# Interface mutations in a minibinder against a KTSC domain-containing protein

The target is a KTSC domain-containing protein.

Target sequence: MKRDYEITRSNWNGIEIEIRWNRNYLVYDDQTHMAHLEVLSVKPDRAPLPITETGYKSHFTHVSTVEGYDSPEAFVEAWLDHASYAPAWREAQSAKAQLSLF

Starting binder sequence: LLNLMKKLVKKILEKRTKKIFENSKSTKEMLMNLPSLMDEMMDGVRKYGPKDEDEIAELKEIIRKSNDEAVARVKKIEKNQ

The structures and binding effects described here, however plausible, are computed rather than measured.

## The target-facing side of helix 2

The first trial changes binder Asp39 to Gln, and predicted affinity drops sharply relative to the starting design. Asp39 lies against target Ser58, His59 and Phe60, hydrogen bonding to Ser58 and to the backbone of the other two. The variant cannot be placed reliably, which suggests that a longer, neutral amide fits this strand poorly.

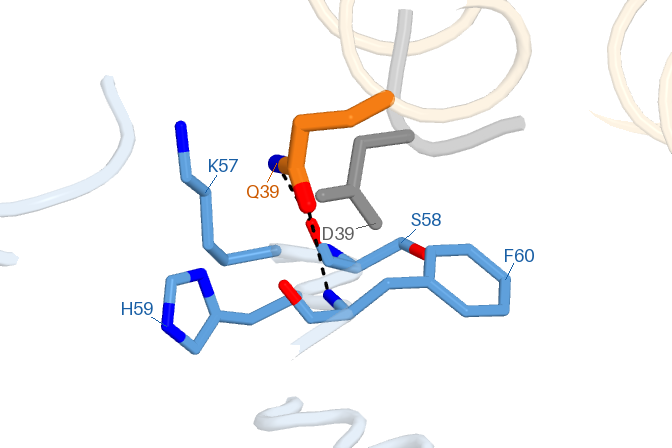
Binder Asp39 to Gln, with the old side chain in gray, the new one in orange, and target Lys57, Ser58, His59 and Phe60 in blue. The close-ups each come from a single predicted structure, whose polar contacts are dashed; the text counts only contacts that most of the models share.

With binder Leu31 to Asp, predicted affinity falls steeply. Leu31 rests against target Tyr28, whereas the variant has no dependable binding mode. A charged carboxylate is probably a poor replacement for a hydrophobic group beside this ring.

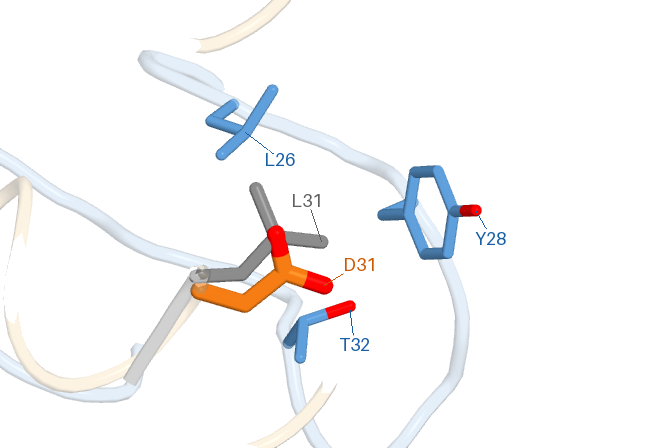
Binder Leu31 to Asp, overlaid on the earlier pose, with target Leu26, Tyr28 and Thr32.

Binder Lys28 to Leu is predicted to strongly disfavor complex formation. Lys28 donates a hydrogen bond to target Gln31, which a leucine side chain cannot do. That loss may contribute, although the variant's position is too uncertain to show what happens instead.

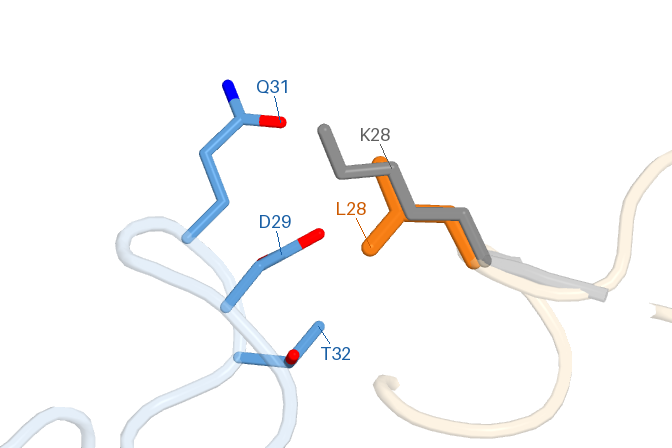
Binder Lys28 to Leu, overlaid on the earlier pose, with target Asp29, Gln31 and Thr32.

For the binder's Asp39 to Leu variant, computed affinity declines markedly, and no trustworthy arrangement of the complex emerges. Leucine branches like aspartate but offers the target strand no side-chain hydrogen bonds, so shape alone seems insufficient.

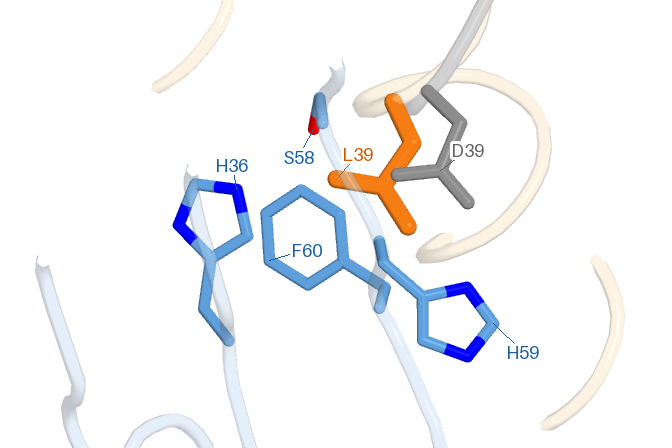
Binder Asp39 to Leu, overlaid on the earlier pose, with target His36, Ser58, His59 and Phe60.

After binder Met38 to Tyr, predicted affinity is much lower. Met38 sits against target Phe60, and a bulky, rigid ring may not fit where flexible methionine does. The variant's placement is too doubtful to confirm this, and the starting design remains the running best.

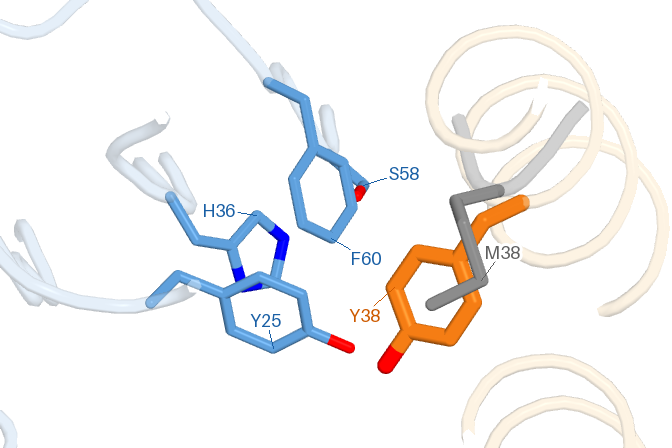
Binder Met38 to Tyr, with target Tyr25, His36, Ser58 and Phe60.

## Helices 2 and 3 across the target's strands

Changing binder Asp68 to Glu, in helix 3, greatly increases predicted affinity relative to the running best. Asp68 only grazes target Tyr25, while Glu68 lies against target Leu26, plausibly because the extra methylene adds reach and nonpolar surface.

Other contacts also change. Binder Pro35 moves from target Met34 to Phe60, and binder Arg64 and Asn67 meet target Tyr25 and Met34, respectively. Target Tyr28 loses its contact with binder Leu31 and its hydrogen bond with binder Glu78. The gain may partly reflect this rearrangement, and Glu68 is carried forward.

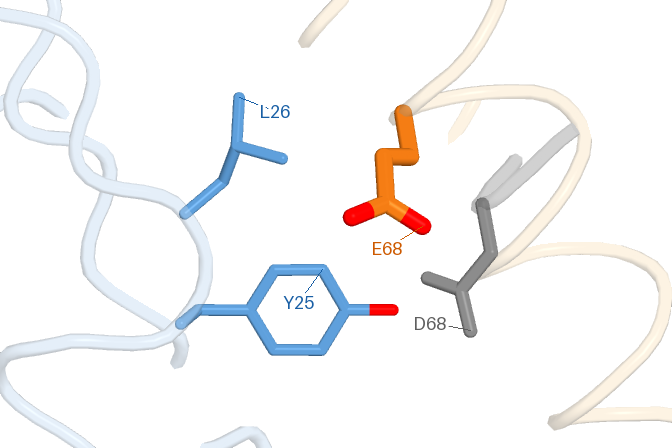
Binder Asp68 to Glu, with target Tyr25 and Leu26.

With binder Met42 to Leu, in helix 2, predicted affinity stays about where it was. Methionine touches target His36, Ser58 and Phe60, and leucine retains the last two, amid small gains and losses elsewhere. Either hydrophobic side chain appears adequate, and Met42 stays.

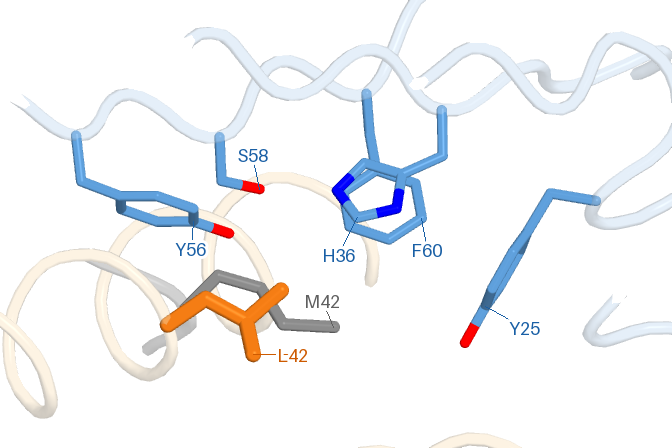
Binder Met42 to Leu, with target Tyr25, His36, Tyr56, Ser58 and Phe60.

Binder Met38 to Val is expected to heavily disfavor complex formation. Valine still touches target Phe60, but the binder shifts, separating its Met42 from target Phe60 and its Arg64 from target Tyr25. A new salt bridge between binder Glu53 and target Arg46 does not appear to compensate. Together with the tyrosine result, this suggests that the site needs methionine's length and flexibility.

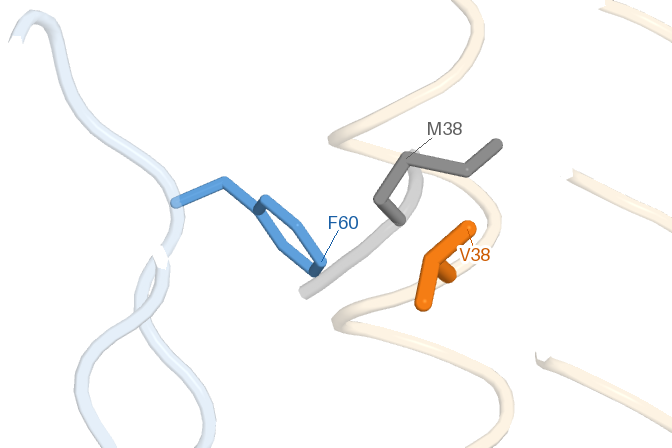
Binder Met38 to Val, with target Phe60.

For the Lys75 to His variant, in binder helix 3, modelled affinity holds roughly steady. Histidine preserves the contact with target Tyr28 and the hydrogen bond to Thr32, but gives up close packing with Thr32 and a salt bridge to target Asp29. That charge pair seems to add little, and the running best keeps Lys75.

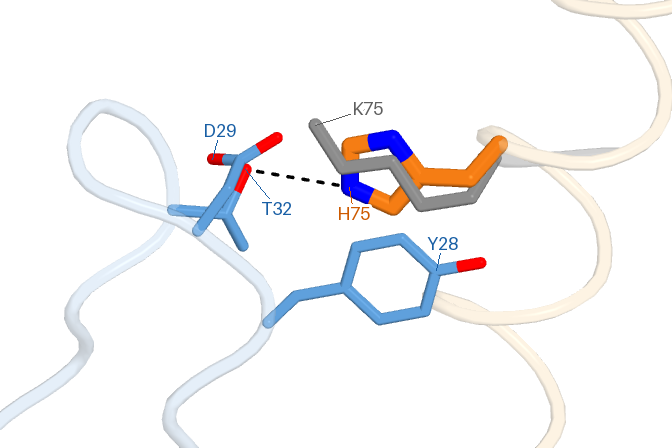
Binder Lys75 to His, with target Tyr28, Asp29 and Thr32.

After binder Asp39 to Ser, predicted affinity is far lower. Serine still hydrogen bonds to target Ser58 and touches Phe60, but the bonds to the backbone of target His59 and Phe60 are gone. Taken with glutamine and leucine, this points to a need for aspartate's particular reach and carboxylate geometry.

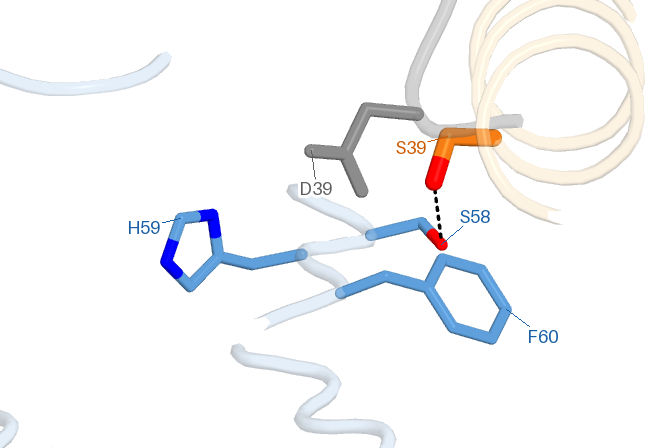
Binder Asp39 to Ser, with target Ser58, His59 and Phe60.

## The target-facing side of helix 3

The binder variant Arg64 to His shows increased predicted affinity relative to the running best. Arg64 contacts target Tyr25 but also sits against the similarly charged target Lys2. His64 keeps the Tyr25 contact, adds a hydrogen bond to it, and meets target Arg3. Both the added bond and reduced repulsion near the target's basic N-terminus may help.

Elsewhere, binder Leu31 replaces Lys75 in packing against target Thr32, and binder Asn67 draws away from target Met34. His64 is carried forward alongside Glu68.

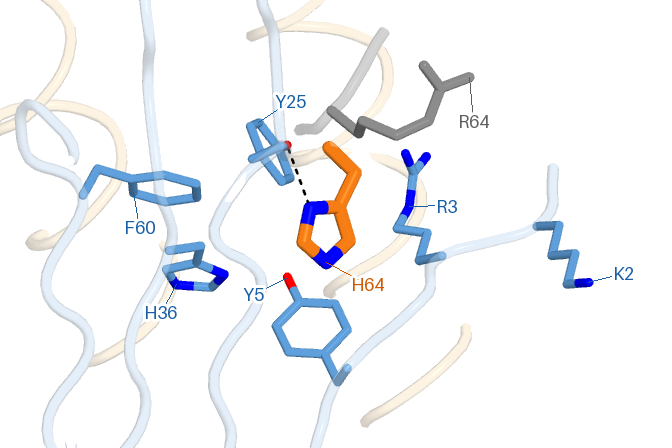
Binder Arg64 to His, with target Lys2, Arg3, Tyr5, Tyr25, His36 and Phe60.

With binder Lys75 to His on this new background, computed affinity remains essentially unchanged. This time both the salt bridge to target Asp29 and the hydrogen bond to target Thr32 disappear, leaving the Tyr28 contact. Neither polar interaction seems essential, and the mutation is not kept.

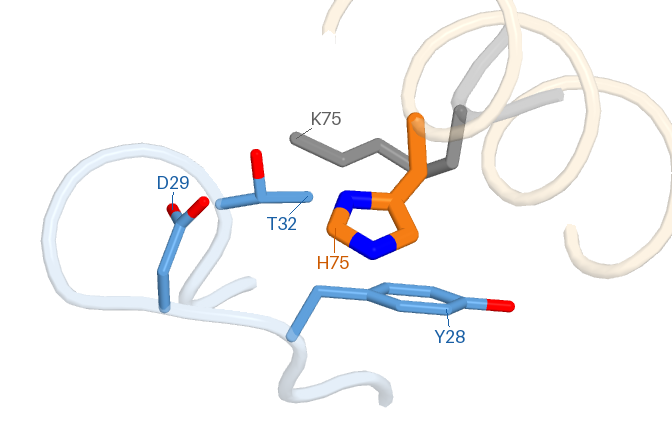
Binder Lys75 to His, with target Tyr28, Asp29 and Thr32.

Binder Asn67 to Phe is predicted to leave complex formation largely unaffected. Asparagine only skims target Tyr25, Leu26, Met34 and Phe60, while phenylalanine nestles against all but Leu26. The contacts do not explain why this added hydrophobic packing brings no gain, and Asn67 is retained.

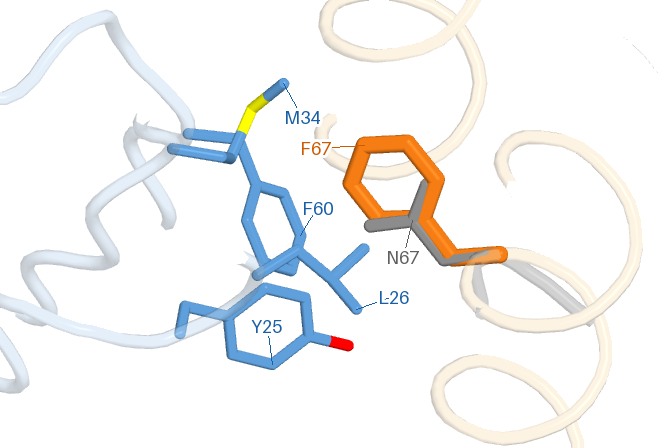
Binder Asn67 to Phe, with target Tyr25, Leu26, Met34 and Phe60.

## Helix 2 beside target Tyr56

For the binder's Arg46 to Leu variant, predicted affinity declines. Leucine keeps arginine's contact with target Tyr56 and removes a positive charge near the target's own Arg46. However, binder Asp39 loses its hydrogen bonds to target Ser58 and the His59 backbone, while gaining a different one to His59. This disturbance may outweigh any relief from repulsion.

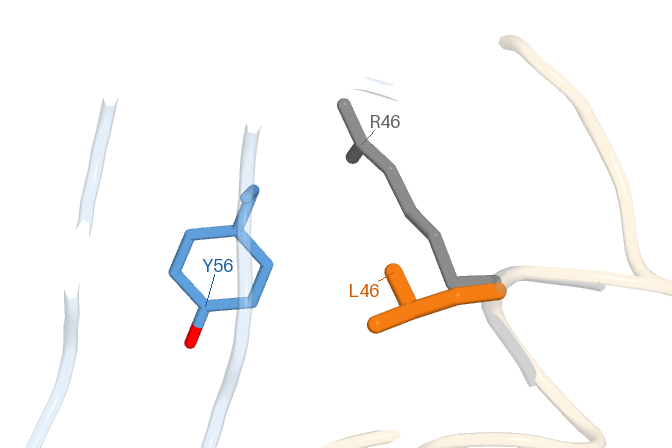
Binder Arg46 to Leu, with the earlier binder overlaid on the new pose beside target Tyr56.

After binder Arg46 to Ile, modelled affinity is about the same. Isoleucine also contacts target Tyr56 and removes the like-charge pairing, but here Asp39 keeps its bonds. New hydrogen bonds join binder Lys60 to target Tyr56 and binder Glu68 to the backbone of target Met1. The leucine penalty therefore probably reflects altered seating more than the loss of arginine. The running best keeps Arg46.

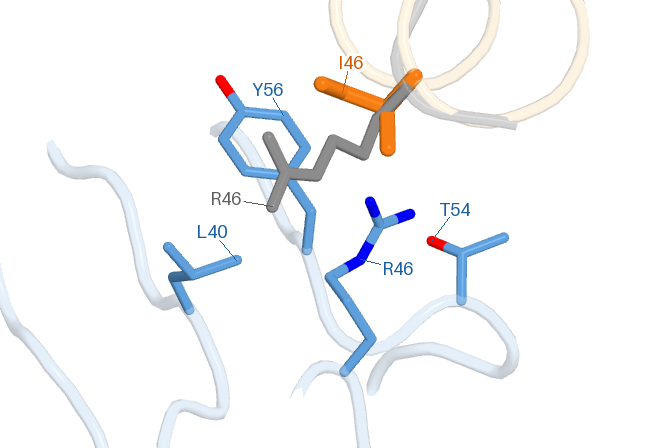
Binder Arg46 to Ile, with target Leu40, Arg46, Thr54 and Tyr56.

## Helix 3 beside target Leu26

Changing binder Glu68 to Arg gives a predicted affinity roughly matching the running best. In that design, Glu68 touches target Met1 and Leu26 and forms a salt bridge with target Arg3. Arginine preserves only the Leu26 contact, suggesting that reach matters more here than charge. Glu68 stays.

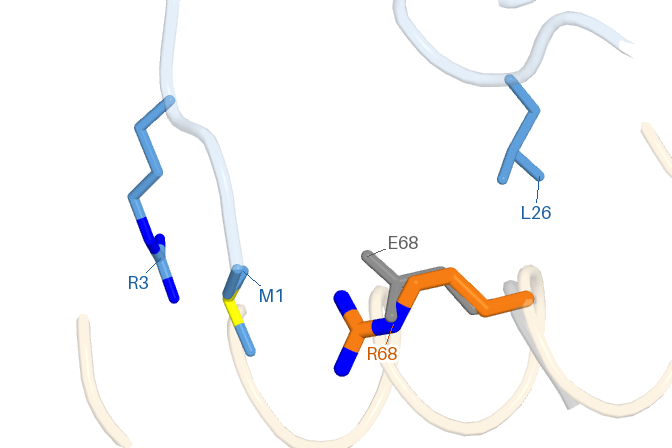
Binder Glu68 to Arg, with target Met1, Arg3 and Leu26.

## The interface as a whole

The best design overall carries Asp68 to Glu and Arg64 to His. It is predicted to bind far better than the starting design, and its interface is modelled with confidence.

Final binder sequence: LLNLMKKLVKKILEKRTKKIFENSKSTKEMLMNLPSLMDEMMDGVRKYGPKDEDEIAELKEIIHKSNEEAVARVKKIEKNQ

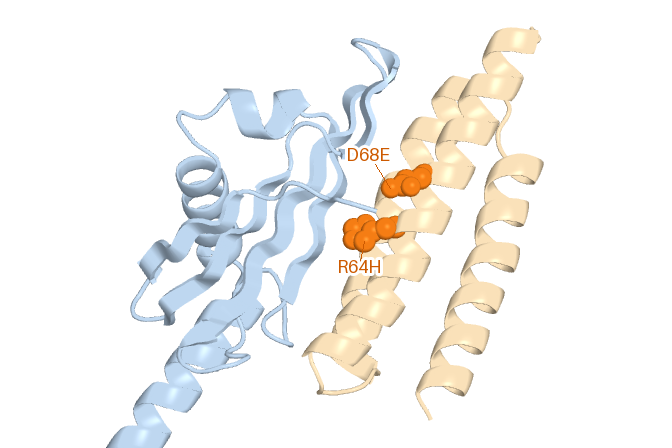
The final complex, with the target in pale blue, the binder in pale orange, and the changed side chains, His64 and Glu68, as orange spheres.

On helix 2, the predictions favor aspartate at binder position 39, hydrogen bonded to the target strand from Ser58 to Phe60, and methionine at 38 against target Phe60. They also favor keeping binder Leu31 and Lys28, though each is compared with only one alternative. On helix 3, they favor histidine at 64, bonded to target Tyr25, and a side chain at 68 long enough to reach target Leu26, with either charge.

The binder tolerates leucine at 42, isoleucine at 46, phenylalanine at 67 and histidine at 75 without predicted gain, so extra packing or fewer like charges need not help. The predictions argue against replacing binder Asp39 or unsettling its hydrogen bonds, as leucine at 46 appears to do. They also disfavor a bulky ring or short branched side chain at 38, aspartate at 31 or 68, and leucine at 28.